The surface this binder covers is a patch of beta strands and neighboring loops, where aromatic, aliphatic and cysteine side chains lie among charged ones. It belongs to a protein from an Alphaproteobacteria bacterium that contains an N-terminal domain of the thiol:disulfide interchange protein DsbD. Every structure here is modeled, so each effect on binding is a prediction, not a measurement.

The target's sequence: MRLILLCLLLWSPPTLAASESSAWQRHEAVSARLITTATTIAVELKLADGWHTYWREPGASGIAPEFTYTTSPNIEIGAVVYPPPIFVDDGSGGYYGYEGGVIFQSPLHRLNAGAGHIGLSLFIGVCRDLCVPVQFDWQVDISAITR

Our starting minibinder, 94 residues long: SRREYIRRAIEESREYVGDESVEELLRQADEIPEDETGILELYDKKGRLLAEIRAEGKKFSIGLAPSVSDLRLARAWARVIEEARREDLYKPLQ

Predicted complex (target, then binder):
Amino acid sequence: MRLILLCLLLWSPPTLAASESSAWQRHEAVSARLITTATTIAVELKLADGWHTYWREPGASGIAPEFTYTTSPNIEIGAVVYPPPIFVDDGSGGYYGYEGGVIFQSPLHRLNAGAGHIGLSLFIGVCRDLCVPVQFDWQVDISAITR
Amino acid sequence: SRREYIRRAIEESREYVGDESVEELLRQADEIPEDETGILELYDKKGRLLAEIRAEGKKFSIGLAPSVSDLRLARAWARVIEEARREDLYKPLQ
């Protein structure tokens, strides 16, 4: 029992200290923030009730999200992982997208231990009866790995 | 002013609504009294609703028809909206 308690006192769960988040930005009926870990960069969206956005293949209507990354040479960003969308039959061919909240993740690959930088521009359409084009911009510094 | 941003949004739509429609829309925009409500409906060359621009008080709002998927117009209007928001002239859609 005493050895188990000593292991718990020495144990620090790595998942609790590994992420950083940006402040929320609010544009129209959508809020967005950036969440970074050692191996991922993600955008979290919160949509107001009744508003939606789109999957990468929105269907008959809608604007696919557009992610534009700029990185220092020692950082590579993998393809965006889109969560499974909902399909909504709106009587005009329907669309694939999201309501409420959604998180878009991309793999973050660090090519060396040096400091780095990531710029992200996200362009989306958010819709209820009409649609509004929205752009979010983030700049994130990535600290060097210390030994 | 909100009028300058409304005129700019109309001008950005020229290739979608046509030259004659732009000139008429610009005239309508200039006829909306300041601090009053006015609504401009933009139609494409095929007569389909493209967008709605609403003037309310000293502010305005823009909404695209859900069927619009043209990234060039959407981007141009996103820039108009962002500049107007920085001057407190934009009213978000509810």

The binder's third strand forms a backbone hydrogen bond from Leu64 to target Cys131. Its third helix lies over target Phe123 and Pro133, and its tail reaches target Glu28 and Trp51. All replacements are in the binder, and this design is our first lead.

## Positions 68 and 81

It seems that valine 68 to alanine and isoleucine 81 to leucine, when placed in the current lead, are inconsequential for predicted binding. Val68, in a loop, only grazes target Ile63, and alanine loses that touch. On the third helix, Ile81 rests against target Pro133, while leucine just brushes it and Val132. Presumably little depends on these small contacts. We keep the starting design.

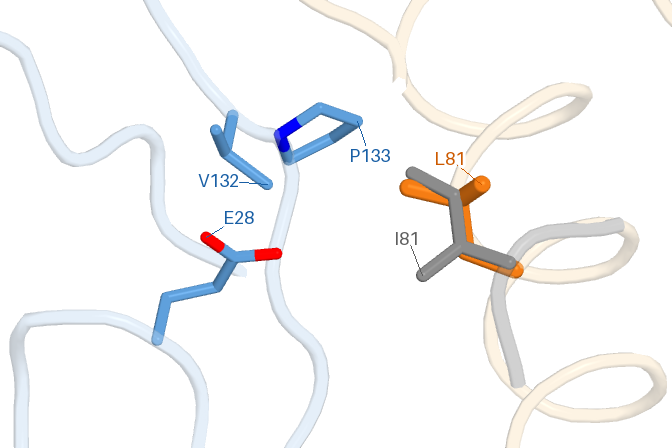
Isoleucine 81 to leucine near target Glu28, Val132 and Pro133, with the old side chain gray, the new one orange and the target's residues blue. Dashes in these pictures mark polar contacts in a single prediction; the text goes by what most predictions agree on, which may be fewer bonds.

## Positions 75 and 82

With arginine 75 to methionine and glutamate 82 to phenylalanine applied, predicted binding is greatly reduced. No reliable complex emerges, so we reason from the old contacts on the third helix. Arg75 forms a salt bridge with target Glu66 and leans on Phe123, whereas Glu82 hardly reaches target His27. Methionine has length but no charge, making the lost bridge a likely cause, though the phenylalanine may contribute. We keep neither.

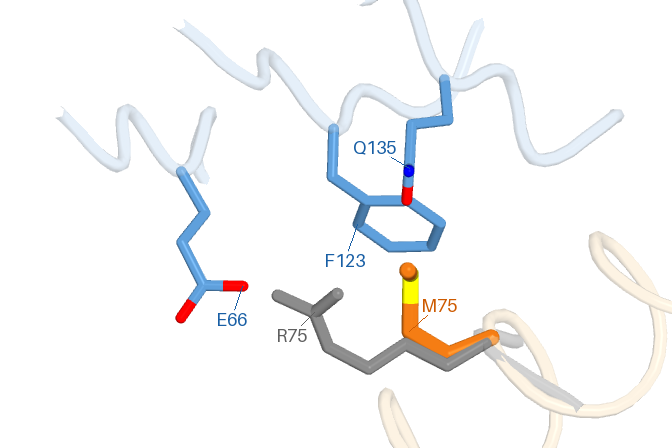
Arginine 75 to methionine, laid onto the earlier design's pose, with target Glu66, Phe123 and Gln135.

## Positions 63 and 66

With glycine 63 to phenylalanine and proline 66 to tryptophan, the modeled association seems to deteriorate sharply. Gly63 sits in the third strand, skimming target Leu130 and Cys131, and Pro66, in the following loop, lies against that cysteine. The variant has no dependable placement. Large rings on either side of Leu64 could obstruct its backbone pairing, and we discard both.

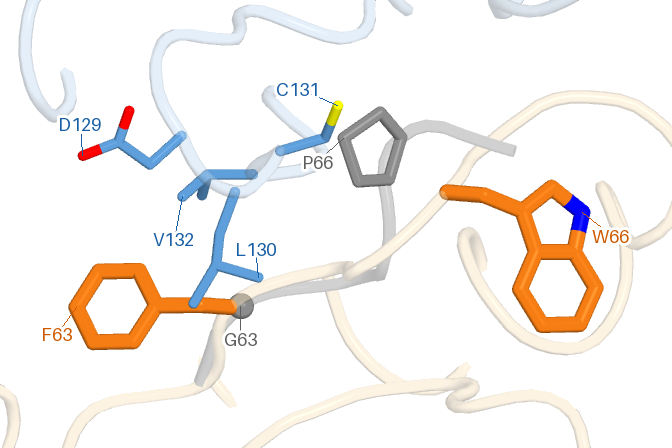
Proline 66 to tryptophan and glycine 63 to phenylalanine, laid onto the earlier design's pose, with target Asp129, Leu130, Cys131 and Val132.

## Positions 71, 74 and 81

Together, leucine 71 to methionine, alanine 74 to arginine and isoleucine 81 to valine severely weaken predicted binding. In the current lead, Leu71 and Ala74 cover target Phe123, and Ile81 meets target Pro133. The variant's position is too uncertain to show new contacts. A charge at 74 might be costly against this nonpolar patch, but three simultaneous replacements leave that unproven. The lead stands.

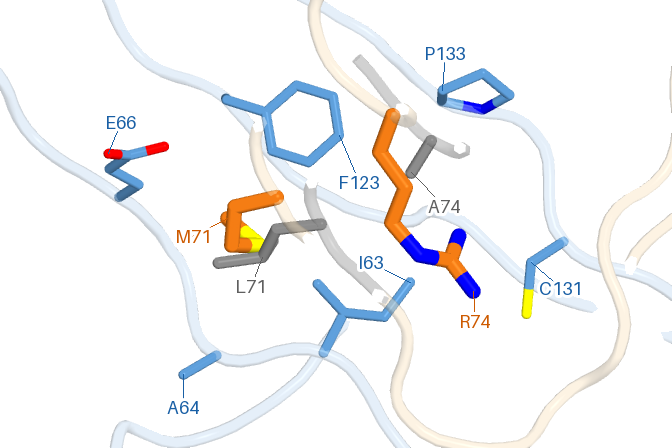
Alanine 74 to arginine and leucine 71 to methionine, with target Ile63, Ala64, Glu66, Phe123, Cys131 and Pro133.

## Positions 74 and 75

We modify the binder through alanine 74 to leucine and arginine 75 to asparagine, and its predicted affinity falls steeply. Both original residues touch target Phe123, and the variant finds no convincing fit. Asparagine is short and neutral, so it cannot reproduce the salt bridge to target Glu66. That loss may suffice, leaving the leucine's own effect unknown. Neither goes forward.

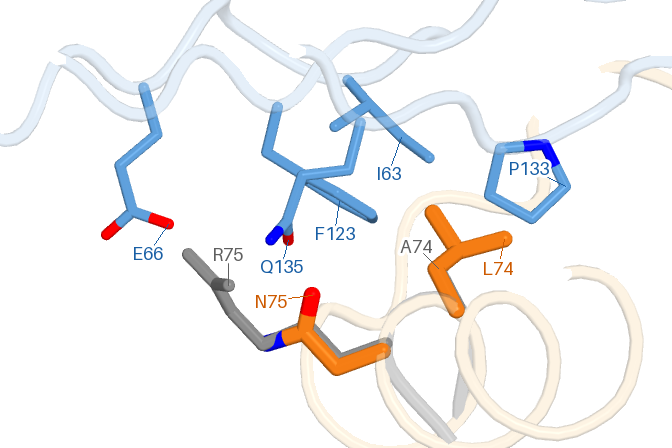
Arginine 75 to asparagine and alanine 74 to leucine, laid onto the earlier design's pose, with target Ile63, Glu66, Phe123, Pro133 and Gln135.

## Positions 63 and 93

It seems that glycine 63 to tyrosine and leucine 93 to phenylalanine, placed in the current lead, are highly unfavorable to predicted binding. Leu93, in the tail, nestles against target Trp51 and Val132 while its backbone hydrogen bonds to Glu28. We get no trustworthy view of the new contacts. This second setback with a ring at 63 suggests little room beside the target's strand, although the phenylalanine could also fit poorly. We drop both.

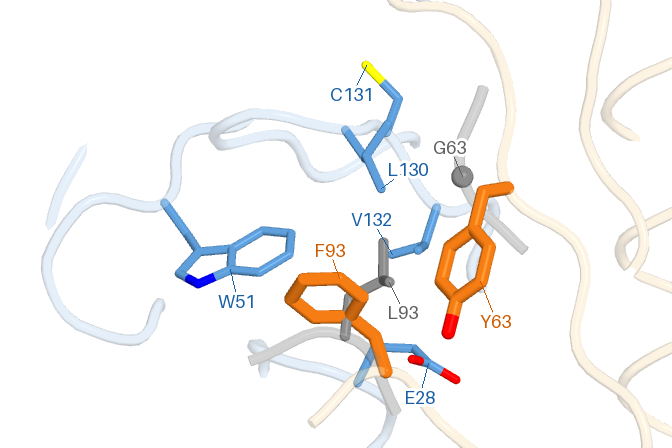
Leucine 93 to phenylalanine and glycine 63 to tyrosine, with target Glu28, Trp51, Leu130, Cys131 and Val132.

## Positions 62, 74 and 82

With isoleucine 62 to leucine, alanine 74 to threonine and glutamate 82 to tyrosine applied, predicted binding is reduced. Threonine extends the contact at 74 from target Phe123 to Ile63 and Pro133. Leu62, in the third strand, retains only a glancing touch on target Val132, and Tyr82 grazes target Gln135 and Asp137 instead of His27. Binder Leu64 also stops packing against target Cys131. The contacts identify no clear culprit, and the lead stays.

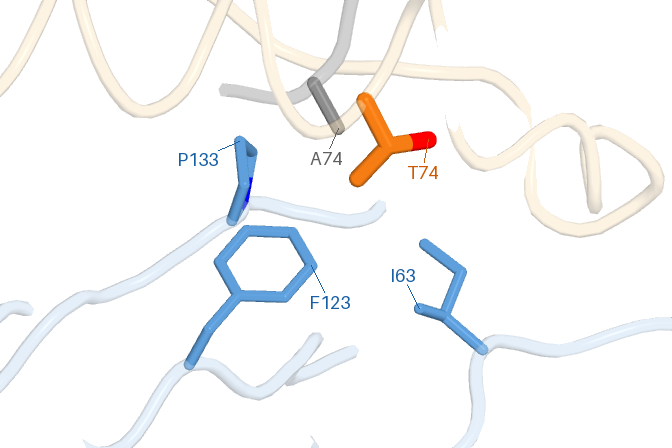
Alanine 74 to threonine, with target Ile63, Phe123 and Pro133.

## Positions 66 and 75

With proline 66 to lysine and arginine 75 to lysine, the modeled association seems to hold. Lys66 keeps the contact with target Cys131, reaches Asp129 and hydrogen bonds to the backbone of Arg128. Lys75 preserves both the salt bridge to target Glu66 and the packing against Phe123. Beside methionine and asparagine, this suggests that 75 needs a long, positive side chain. Without a gain, we retain the current lead.

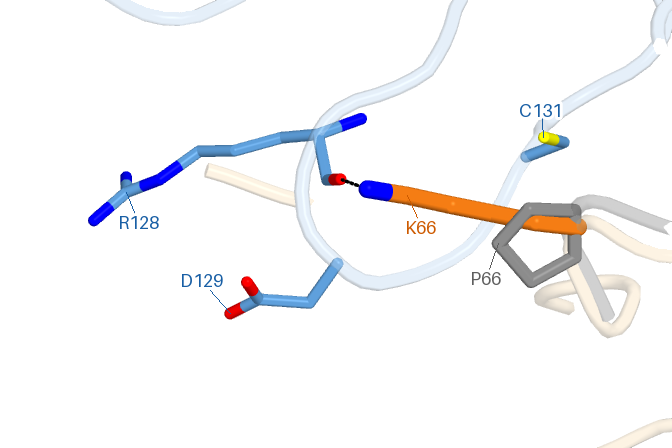
Proline 66 to lysine, with target Arg128, Asp129 and Cys131.

## Positions 71 and 92

Leucine 71 to methionine with proline 92 to glycine leaves predicted binding essentially unchanged. Methionine still covers target Phe123 and adds Ile63, while glycine in the tail gives up most of the proline's contact with target Glu28. These effects may be small or may cancel. Since Met71 is tolerated here, the earlier triple variant more likely suffered from Arg74 or Val81. We carry neither replacement forward.

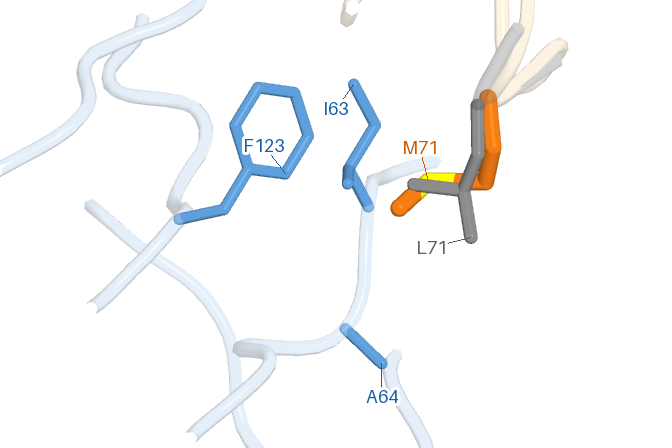
Leucine 71 to methionine, with target Ile63, Ala64 and Phe123.

## Positions 74 and 78

Through alanine 74 to glycine and alanine 78 to lysine, the binder's predicted affinity falls drastically. These alanines, a helical turn apart, face target Phe123 and Pro133 respectively, and the variant cannot be placed with confidence. Glycine removes a contact and tends to loosen helices, while lysine brings bulk and charge to a nonpolar spot. Either could be responsible, and we keep the alanines.

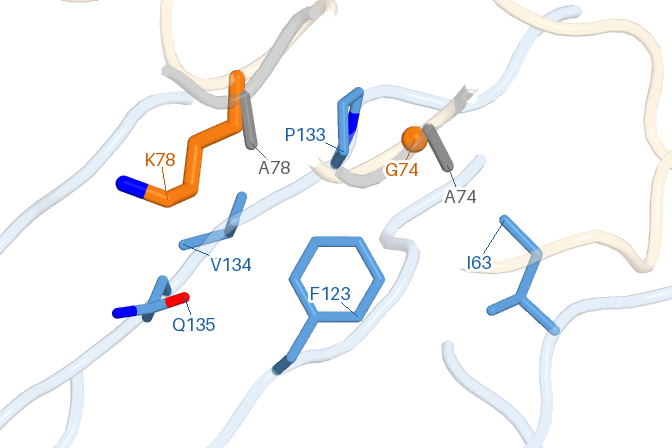
Alanine 78 to lysine and alanine 74 to glycine, with target Ile63, Phe123, Pro133, Val134 and Gln135.

## Positions 78 and 85

It seems that alanine 78 to isoleucine and arginine 85 to methionine, placed in the current lead, are unfavorable to predicted binding. Isoleucine adds target Phe123, Val134 and Gln135 to the Pro133 contact, and Met85, like the arginine, only skims target His27. Binder Leu71 gains target Ile63, but binder Ile81 loses Pro133. Perhaps bulk at 78 shifts the helix, so that extra contacts bring a poorer fit. The lead is unchanged.

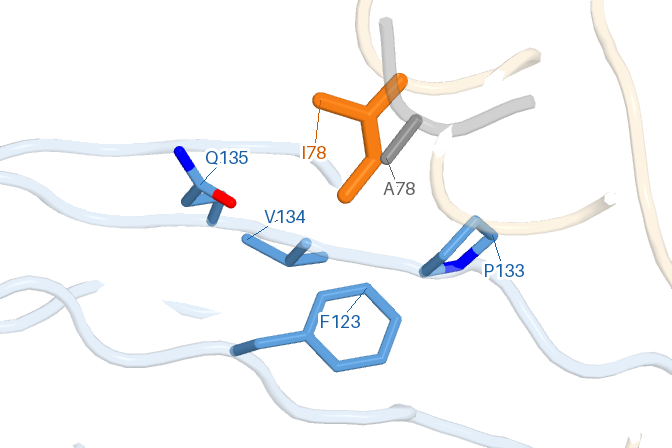
Alanine 78 to isoleucine, with target Phe123, Pro133, Val134 and Gln135.

## Positions 75 and 82

With arginine 75 to leucine and glutamate 82 to valine applied, predicted binding is heavily reduced, and no credible arrangement appears. Leucine could pack against target Phe123 but cannot pair with Glu66, and the glutamate it accompanies out of the interface only brushed target His27. Every neutral residue tried at 75 has fared badly, while lysine held. Charge is the likely explanation, although each variant carries a second replacement. Arg75 and Glu82 stay.

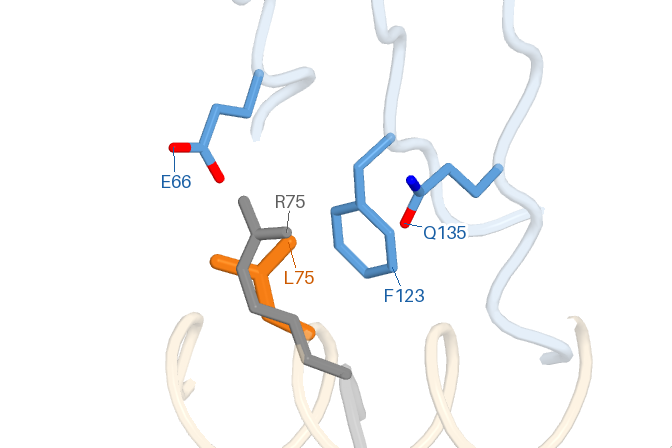
Arginine 75 to leucine, with target Glu66, Phe123 and Gln135.

## Positions 62 and 71

With isoleucine 62 to methionine and leucine 71 to arginine, the modeled association seems to improve. Arg71 leaves target Phe123 to pack against Ile63, hydrogen bond to the backbone of Ala64 and form a salt bridge with Glu66. Met62 merely grazes target Val132. Elsewhere, binder Leu93 gains target Leu130, while binder Leu64 loses its packing against target Cys131 and Pro133. Arginine's polar bonds, which neither leucine nor methionine can offer, plausibly explain the gain, though its effect is not isolated. This variant becomes the current lead.

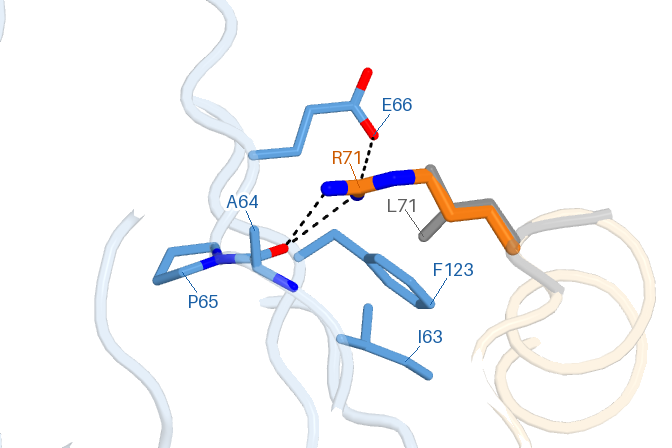
Leucine 71 to arginine, with target Ile63, Ala64, Pro65, Glu66 and Phe123.

## Positions 74, 81 and 94

Together, alanine 74 to tyrosine, isoleucine 81 to tyrosine and glutamine 94 to arginine strengthen predicted binding. Where Ala74 meets target Phe123 and Pro133, tyrosine also spreads over Ile63, Gly125 and Cys131. A flat ring may suit this shallow nonpolar patch, so size alone seems not to explain the earlier setbacks at 74.

Tyr81 turns faint contacts into packing against target Glu28 and Val132, with a hydrogen bond to the glutamate. Arg94, like the glutamine, just brushes target Trp51 and Arg128. Binder Ala78 gains target Phe123, and binder Arg71 loses target Ile63. We cannot divide the credit, and all three replacements enter the lead.

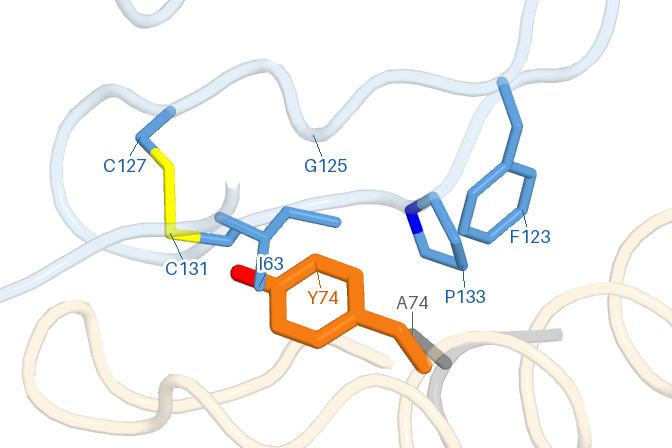
Alanine 74 to tyrosine, with target Ile63, Phe123, Gly125, Cys127, Cys131 and Pro133.

## Positions 82 and 90

We modify the binder through glutamate 82 to aspartate and tyrosine 90 to valine, and its predicted affinity holds steady. In the current lead, Glu82 scarcely meets target His27, and Tyr90, in the tail, scarcely meets target Glu28 and Val132. The shorter side chains make no lasting contact, and binder Tyr74 loses target Cys131. These contacts appear dispensable here, but with nothing gained we keep the lead.

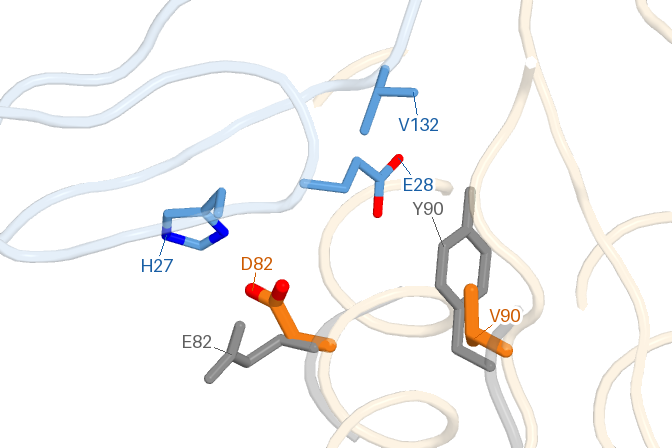
Tyrosine 90 to valine and glutamate 82 to aspartate, with target His27, Glu28 and Val132.

## Positions 5 and 81

It seems that tyrosine 5 to leucine and tyrosine 81 to isoleucine, placed in the current lead, are favorable to predicted binding. Position 5, in the first helix, makes no lasting target contact with either residue. Restoring Ile81 exchanges the hydrogen bond to target Glu28, and the packing there and on Val132, for packing against Pro133. The contacts do not settle why this helps: isoleucine may seat the helix better, or Leu5 may act through the binder's fold. We keep both.

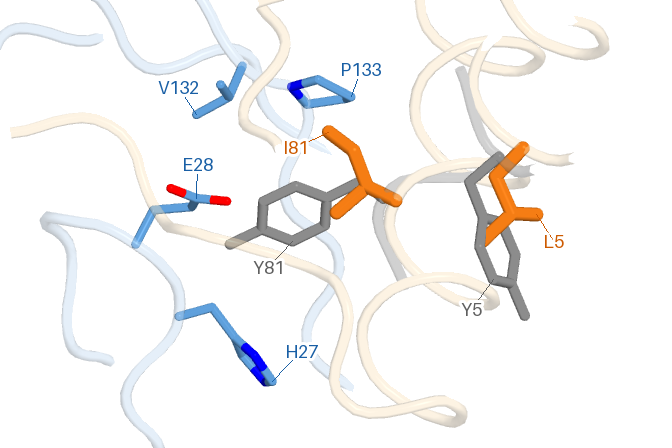
Tyrosine 81 to isoleucine and tyrosine 5 to leucine, with target His27, Glu28, Val132 and Pro133.

## What this target asks of a binder

That variant is our best overall, with a confidently modeled interface and predicted binding far better than at the start. It carries Leu5, Met62, Arg71, Tyr74 and Arg94.

Its sequence: SRRELIRRAIEESREYVGDESVEELLRQADEIPEDETGILELYDKKGRLLAEIRAEGKKFSMGLAPSVSDRRLYRAWARVIEEARREDLYKPLR

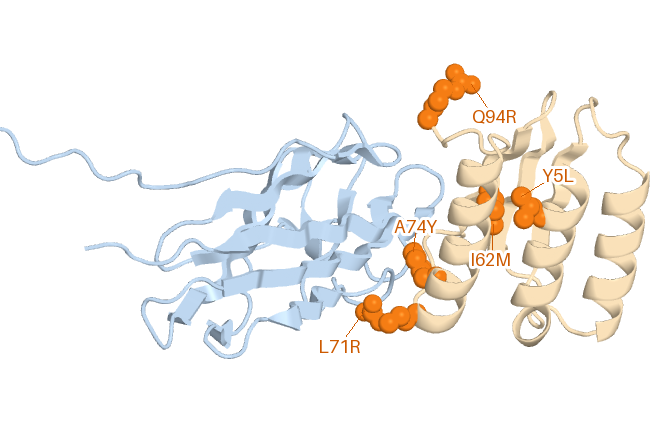
The whole final complex, with the target pale blue, the binder pale orange and side chains that differ from the start as orange spheres.

The predictions favor a third helix that combines charge with nonpolar packing. Long, positive side chains at binder positions 71 and 75 pair with target Glu66, and Arg75 also hydrogen bonds to target Gln135. Tyrosine at 74 covers the patch around target Phe123, while a small alanine at 78, tryptophan at 77 and isoleucine at 81 gather around target Pro133.

Around that helix, the favored design keeps the backbone bond from Leu64 to target Cys131, with binder Pro66 against the same cysteine and binder Glu52 against target Leu130. Binder Arg85 forms a salt bridge with target Glu28, which also takes hydrogen bonds from Tyr90 and the backbone of Leu93. That leucine packs against target Trp51, Leu130 and Val132, and binder Arg94 makes a backbone hydrogen bond to target Arg128.

Bearing in mind that replacements always came in combination, the predictions argue against neutral residues at 75, aromatic rings at 63 and bulk at 78. They favor preserving the salt bridge and the close approach of strand and helix over simply adding contacts.